A phenylalanine on a β-strand, with aliphatic and acidic side chains nearby, marks the binding site on this target, a ubiquitin-like domain-containing protein from the NPAAA clade. Every structure and outcome described here is computed, and none rests on a binding measurement.

Target sequence: MATSRGRPPKRKSPDDNEATDNIQINFSIIDQDGRHMYFKVNHNLELIKVFKDFCERKNLEYETMQFLCDGIHIKGKHTPKMLNMEDDAEIFAATHQVGGGGDMRC

Starting minibinder, 91 residues: SNFTEEQRNYVRMARREFKKYSKLKVPGYKLAKKIYKIAAEADKMPILETIELLKKEMKKFKKFVNKSGDPDMRRLYHMLIFLLNLLALNQ

This is the structural model for those sequences.
């Protein structure tokens, strides 16, 4: 019973139907406030779909965001498989401050 | 250094937390001491150097935490990951 009841309360990817195998990976996205949002997706799913879902729910613009895992920048084209993500991995999400530098012509 | 105020505040907090743990005579205290020393010197070196040093120590810390199961070490490990990611922003 414990194995059948171990389904996590994680948000599913909207695109679960594209899985070519049944390998699912659980992970979370952690914002700058330390709050977690949980996901369970096929390890072949491109993370852009997850990142856009995260941004929509947080009322953030995807284009303003950086995503990092273990101090390494990750891109939307990456998949959990490509990154060799462990189960229960943590992805850090933060707003990219491109306009805050002195190089904007004001 | 090139730290934002948020980064600087978190470095200060991590320095404090890892310093406290490094003074305990418990398994892993020497690993915490290395992190503390990196955080204490962060103002005096380029941010990319701080990031690389923390990455090296994070790998050792993770290995130890996975073996020990100590919840205090796990908390410090998550703090270290958060710090590393926060520093890597815009780099």
């Amino acid at each position: 019973m414990a194995t059948s009841r171990g389904r996590p309360p994680k948000r599913k990817s909207p695109d679960d139907n594209e899985a070519t195998d049944n390998i699912q990976i659980n992970f979370s996205i952690i914002d700058q406030d330390g709050r977690h949002m949980y996901f369970k997706v096929n390890h072949n799913l491109e993370l852009i779909k997850v990142f856009k879902d995260f941004c929509e729910r947080k009322n953030l613009e995807y284009e303003t965001m950086q995503f990092l895992c273990d101090g390494i920048h990750i891109k939307g084209k990456h998949t959990p498989k490509m990154l060799n993500m462990e189960d229960d991995a943590e992805i850090f999400a933060a707003t990219h401050q491109v306009g805050g530098g002195g190089d904007m012509r004001c | 250094s090139n730290f934002t105020e948020e980064q600087r505040n978190y470095v200060r907090m991590a320095r404090r937390e890892f310093k406290k743990y490094s003074k305990l005579k418990v398994p892993g205290y020497k690993l915490a001491k290395k992190i503390y020393k990196i955080a204490a010197e962060a103002d005096k070196m380029p941010i990319l150097e701080t990031i690389e040093l923390l990455k090296k120590e994070m790998k050792k810390f993770k290995k130890f935490v996975n073996k020990s199961g100590d919840p205090d070490m796990r908390r410090l490990y998550h703090m270290l990951i958060f710090l590393l990611n926060l520093l890597a922003l815009n780099q």

That phenylalanine is target Phe92, and at the start Phe82, Asn85 and Leu89 of binder helix 4 lie against it. Binder helix 3 meets the target loop bearing Asp70 and Gly71. Each round makes one substitution in the reference, meaning the best design so far.

Q: What follows from changing binder methionine 58 to lysine, in helix 3?

A: The modelled interface improves, and this variant becomes the reference. Methionine simply rests against target Asp70, whereas lysine keeps that contact and forms salt bridges with Asp70 and Glu90. The binder shifts, giving up some contact with target Gly71 and Gln66, while its Lys62 engages target Asp88 and Glu90. Matching an acidic patch with positive charge probably explains the gain.

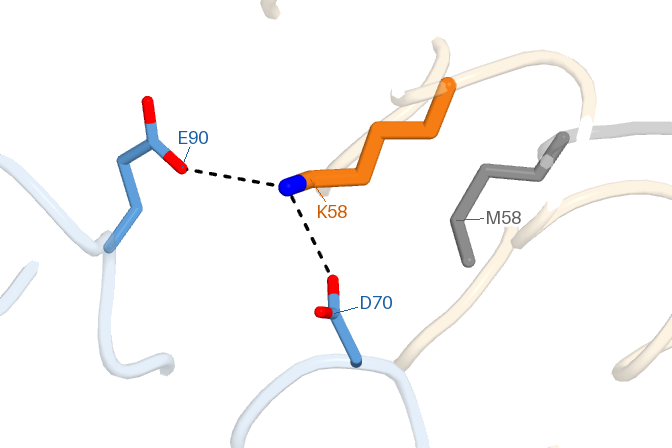
Methionine 58 to lysine, with the old side chain gray, the new one orange, and target Asp70 and Glu90 blue. In every panel, a dashed line is a polar contact in that particular model; the text counts only contacts that most of the models share.

Q: How does binder tyrosine 77 to threonine, in helix 4, fare?

A: It brings a large predicted loss. Tyrosine lies against target Glu90 and hydrogen-bonds to it. Threonine also has a hydroxyl but is probably too short to reach, and the variant cannot be placed reliably on the target.

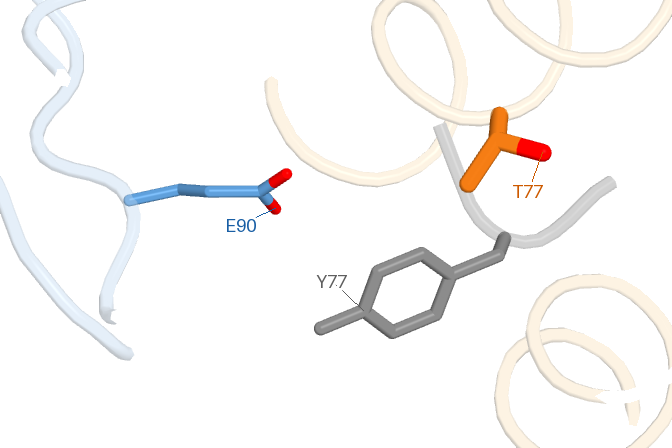
Tyrosine 77 to threonine, beside target Glu90.

Q: What does binder lysine 58 to asparagine do?

A: The modelled interface deteriorates sharply. The shorter, neutral asparagine only grazes target Asp70, and this position's salt bridges disappear. As the binder shifts, its Lys62 leaves target Asp88 and Glu90 for Asp70. Polarity alone seems insufficient here, and Lys58 stays.

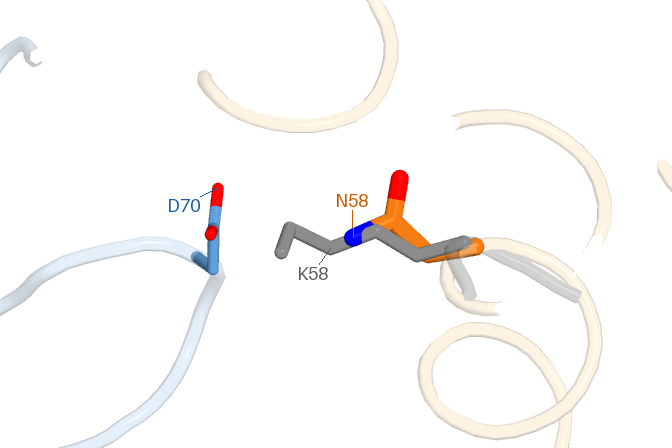
Lysine 58 to asparagine, with target Asp70.

Q: What is the effect of binder leucine 84 to arginine, in helix 4?

A: The calculation strongly disfavors it. Leucine sits against target Asp70, so a positive charge might look suitable, yet arginine yields no dependable binding arrangement. The space beside this loop may be too tight for so long a side chain.

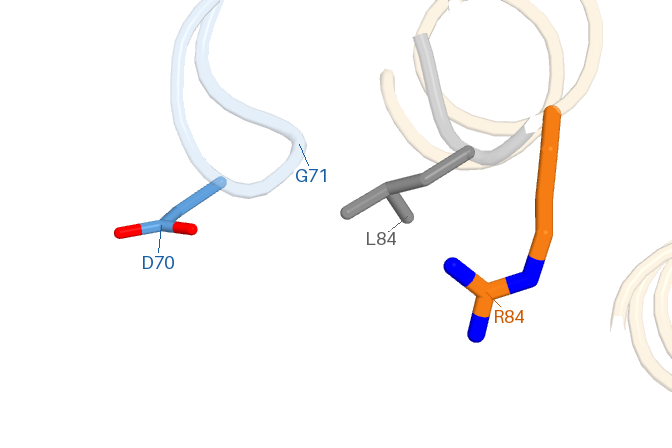
Leucine 84 to arginine, near target Asp70 and Gly71.

Q: Does binder lysine 59 to isoleucine, in helix 3, change the prediction?

A: Yes, the variant is predicted to bind far more weakly. Its position on the target becomes uncertain, although Lys59 has no consistent partner there. The contacts do not explain this result.

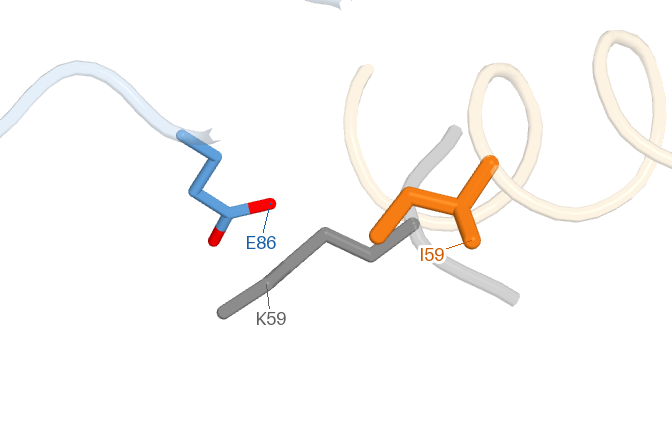
Lysine 59 to isoleucine, shown with target Glu86.

Q: What comes of binder lysine 62 to asparagine, further along helix 3?

A: A large predicted loss follows. Lysine donates a hydrogen bond to the backbone of target Asp88 and pairs with the carboxylate of Glu90. Asparagine lacks both its charge and its reach, a plausible reason why no convincing complex emerges.

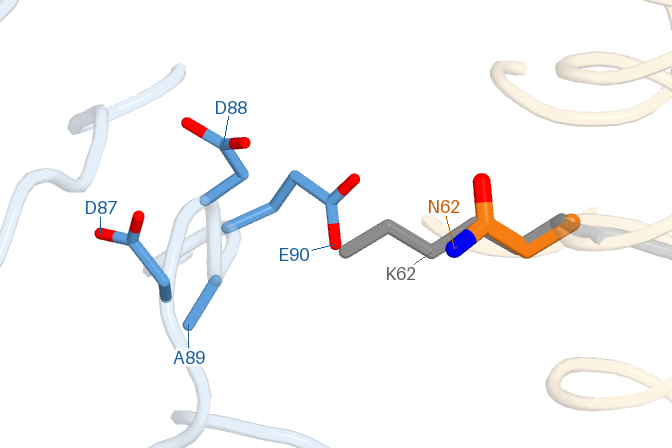
Lysine 62 to asparagine, alongside target Asp87, Asp88, Ala89 and Glu90.

Q: How does the design respond to isoleucine 51 to threonine, in binder helix 3?

A: It is predicted to bind much more weakly. Ile51 makes no lasting contact with the target, so the interface offers no explanation for the variant's uncertain placement. A more polar residue might disturb the binder's own packing, but that is conjecture.

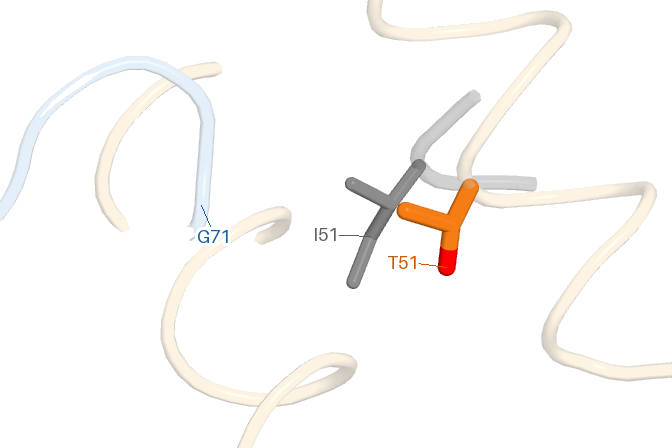
Isoleucine 51 to threonine, shown with target Gly71.

Q: What about binder alanine 88 to aspartate, in helix 4?

A: This substitution is heavily disfavored by the calculation. Alanine nestles against target Gly71, and its backbone hydrogen-bonds to target His73. With aspartate there is no well-defined complex, perhaps because it adds bulk at a close approach and negative charge near target Asp70.

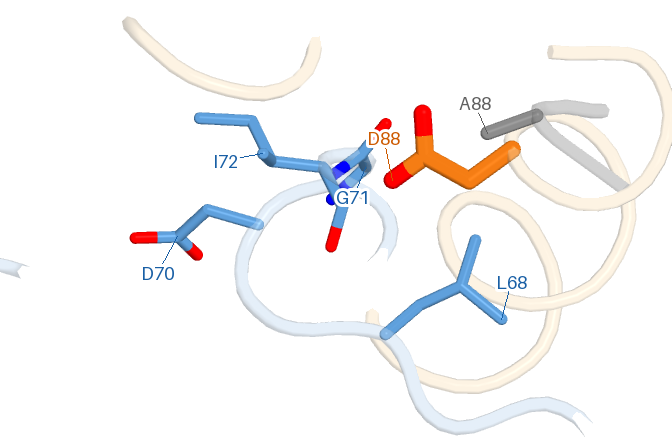
Alanine 88 to aspartate, with target Leu68, Asp70, Gly71 and Ile72.

Q: Where does binder leucine 84 to glutamate lead?

A: It leads to a large predicted loss. An acid replaces the leucine beside target Asp70, where repulsion is likely, and the binding geometry is left unresolved. Since arginine also fares badly, the broader inference is that this position prefers an uncharged, hydrophobic side chain.

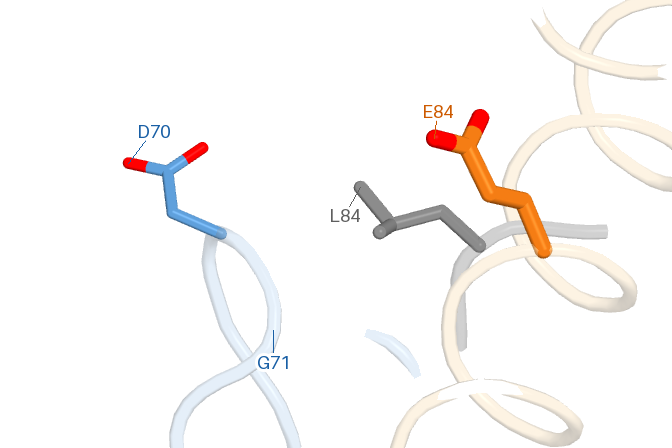
Leucine 84 to glutamate, near target Asp70 and Gly71.

Q: How does binder leucine 89 to histidine, at the end of helix 4, compare with the reference?

A: The modelled interface deteriorates greatly. In the reference, leucine makes nonpolar contact with target Leu68 and Ala94. A flat, polar imidazole probably suits that surface poorly, though the variant's placement is too uncertain to show how.

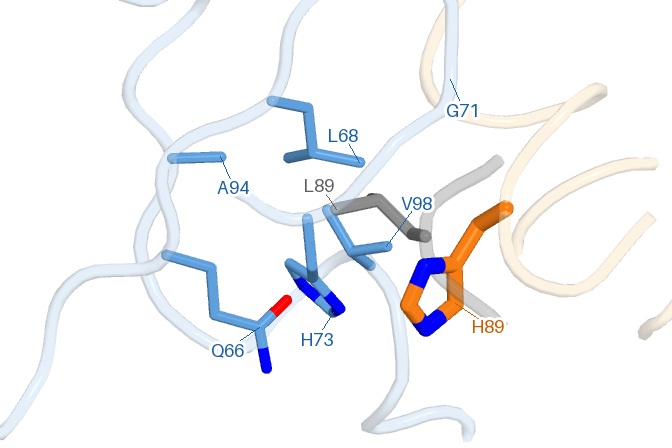
Leucine 89 to histidine, among target Gln66, Leu68, His73 and Ala94.

Q: What happens with binder phenylalanine 82 to isoleucine, in helix 4?

A: The variant is predicted to bind far more tightly and becomes the reference. Phenylalanine touches target Gln32 and Phe92, while isoleucine fits against Ile30 and Phe92. The binder resettles so that its Leu86 also reaches Phe92, although its Ala88 loses the hydrogen bond to target His73 and its Leu89 leaves target Ala94. The compact, branched side chain may let the helix sit better on the hydrophobic face of the strands.

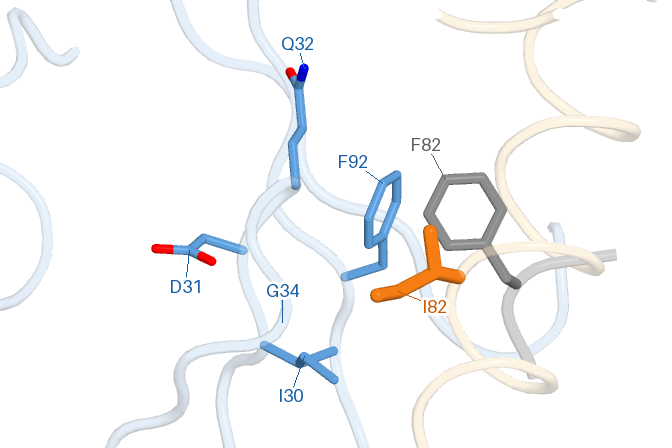
Phenylalanine 82 to isoleucine, with target Ile30, Gln32 and Phe92.

Q: What does binder asparagine 85 to methionine, one helical turn away, do?

A: It causes a large predicted loss. Asparagine hydrogen-bonds to the backbone of target Gly71 while leaning on Phe92. Methionine cannot donate that bond, which may be why the binder finds no reliable seat despite the hydrophobic surface nearby.

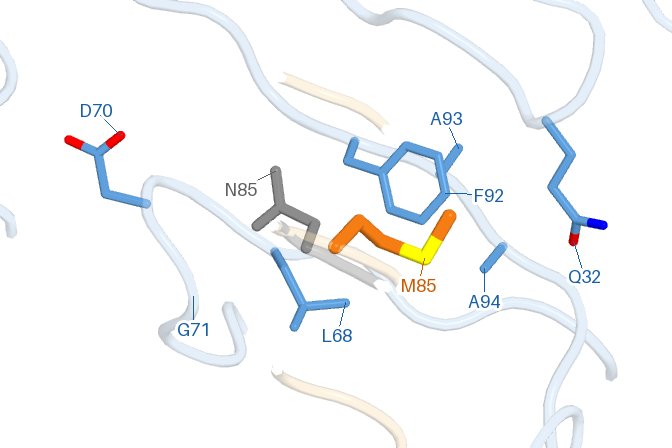
Asparagine 85 to methionine, among target Leu68, Gly71 and Phe92.

Q: How does binder lysine 55 to tyrosine, in helix 3, turn out?

A: The calculation disfavors it by a wide margin. Both side chains lie against target Asp70, and binder Leu89 even regains target Ala94, so the contacts do not account for the loss. Removing a positive charge near an acidic loop is one possible cause.

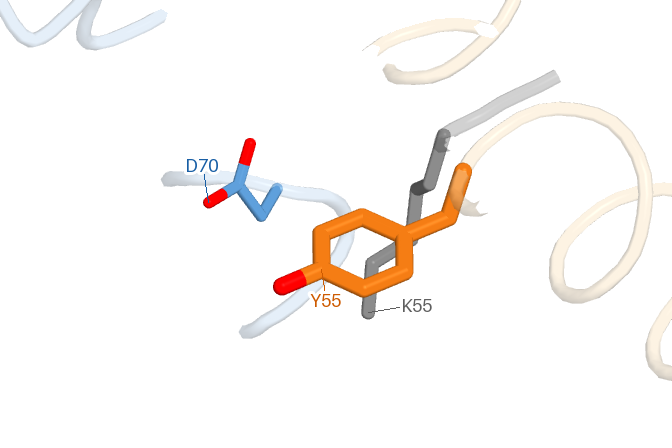
Lysine 55 to tyrosine, beside target Asp70.

Q: What results from binder asparagine 85 to histidine?

A: Much weaker binding is predicted. Histidine can donate a hydrogen bond, but its ring may not meet the backbone of target Gly71 as asparagine does, and no trustworthy complex appears. Together with the methionine result, this suggests that the small amide's size and geometry matter.

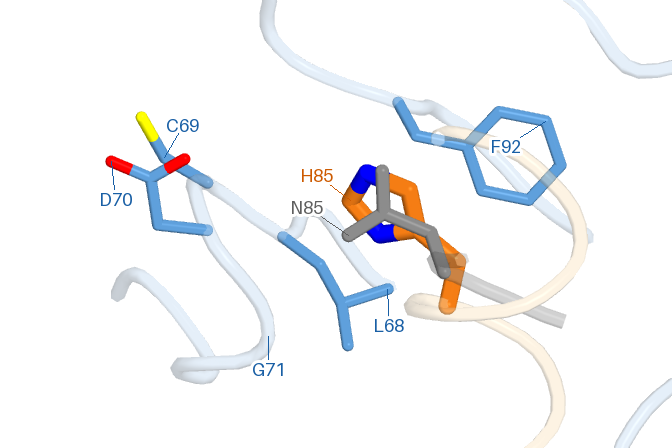
Asparagine 85 to histidine, with target Leu68, Asp70, Gly71 and Phe92.

Q: Does binder isoleucine 82 to leucine make a difference?

A: Yes, the modelled interface deteriorates markedly. Leucine keeps target Phe92 but loses Ile30, and new contacts from binder Leu89 to target Phe92 and Ala94 do not compensate. The two side chains are isomers, so shape is the likely cause: branching next to the backbone seems to help isoleucine span Ile30 and Phe92.

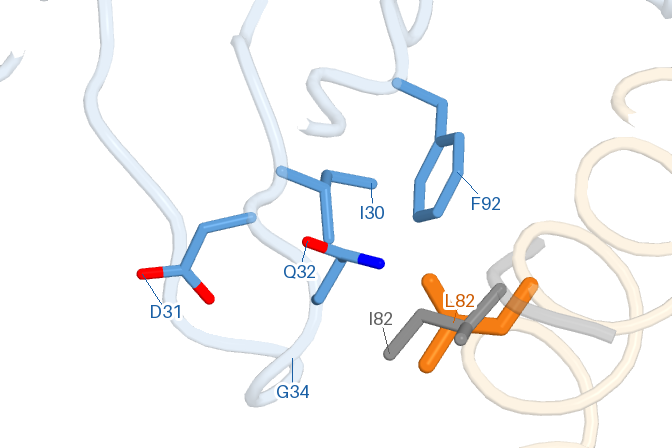
Isoleucine 82 to leucine, near target Ile30, Gln32 and Phe92.

Q: What is the effect of binder histidine 78 to aspartate, in helix 4?

A: It gives a predicted gain and is carried into the new reference. By this stage histidine rests only on target Ile30. Aspartate preserves that contact and also meets target His36, forming a hydrogen bond. An acid probably works here because it has a specific partner away from the acidic loop around Asp70.

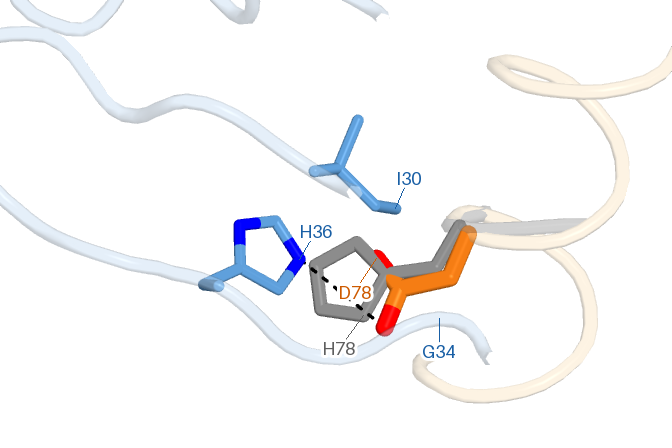
Histidine 78 to aspartate, with target Ile30, Gly34 and His36.

Q: How does binder lysine 62 to tyrosine fare?

A: The variant is predicted to bind more weakly. Tyrosine merely brushes target Asp88, giving up lysine's hydrogen bond to that residue's backbone and the salt bridge to target Glu90. As with asparagine, the missing charged amino group is the likely reason.

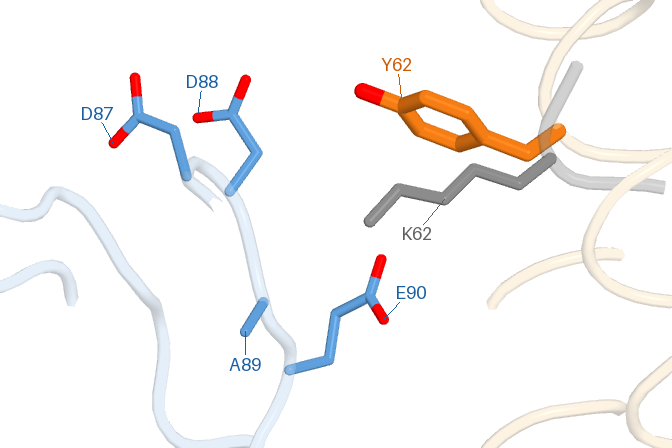
Lysine 62 to tyrosine, alongside target Asp87, Asp88, Ala89 and Glu90.

Q: What follows from binder leucine 89 to proline?

A: The predicted loss is large. Leucine now lies against target Gln66 and Leu68, and with proline the binder has no clear position. Proline can distort a helix, but the histidine result suggests that losing leucine's nonpolar fit also matters.

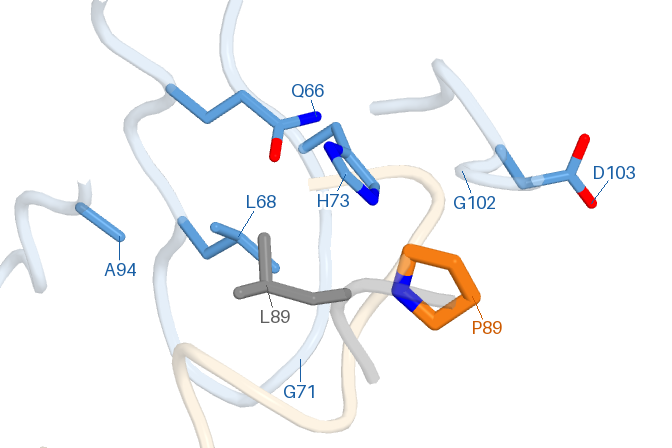
Leucine 89 to proline, among target Gln66, Leu68, His73 and Ala94.

Q: What does binder isoleucine 81 to lysine, in helix 4, bring?

A: It is strongly disfavored by the calculation. Isoleucine contacts target Ile30 and Glu90. Lysine could in principle pair with the glutamate, but no credible complex results, possibly because it sacrifices hydrophobic packing on Ile30 and partly buries a charge.

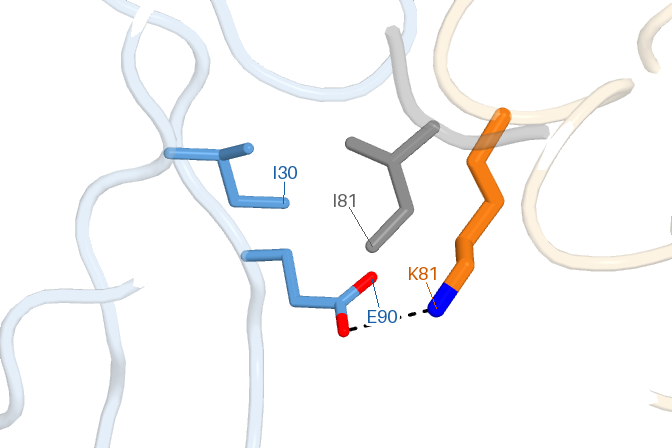
Isoleucine 81 to lysine, with target Ile30 and Glu90.

The best design overall combines methionine 58 to lysine, phenylalanine 82 to isoleucine and histidine 78 to aspartate. It is predicted to bind far more tightly than the starting design, and its interface is modelled with confidence.

Final sequence: SNFTEEQRNYVRMARREFKKYSKLKVPGYKLAKKIYKIAAEADKMPILETIELLKKEKKKFKKFVNKSGDPDMRRLYDMLIILLNLLALNQ

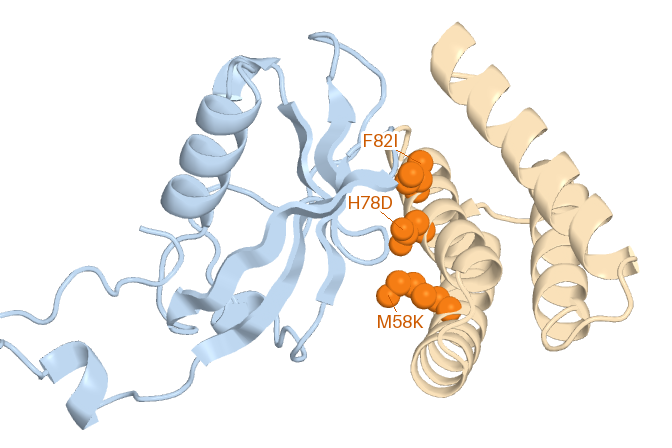
The whole final complex, with the target pale blue, the binder pale orange and the side chains that differ from the start as orange spheres.

Against this target, the predictions favor a binder helix 4 with well-fitted aliphatic side chains: Ile81 on target Ile30, Ile82 across Ile30 and Phe92, Leu86 on Phe92, and Leu89 on Gln66 and Leu68. Beside the target's Asp70 and Gly71, they favor an uncharged leucine at binder position 84, a small alanine at 88, and an asparagine at 85 to hydrogen-bond with the loop backbone.

Around this core, the calculation rewards specific polar partners. Binder Lys58 and Lys62 answer the acidic patch of target Asp70, Asp88 and Glu90, with binder Lys55 alongside. Binder Tyr77 hydrogen-bonds to target Glu90, and binder Asp78 to target His36.

The predictions argue against neutralizing those lysines, shortening Tyr77, enlarging Asn85, placing leucine at 82, or putting histidine or proline at 89. They also favor keeping binder Ile51 and Lys59, for reasons the contacts leave open. Every charge tried at binder positions 81, 84 and 88 is disfavored, so a nearby target acid is not sufficient reason to replace a packed hydrophobic side chain with a basic one.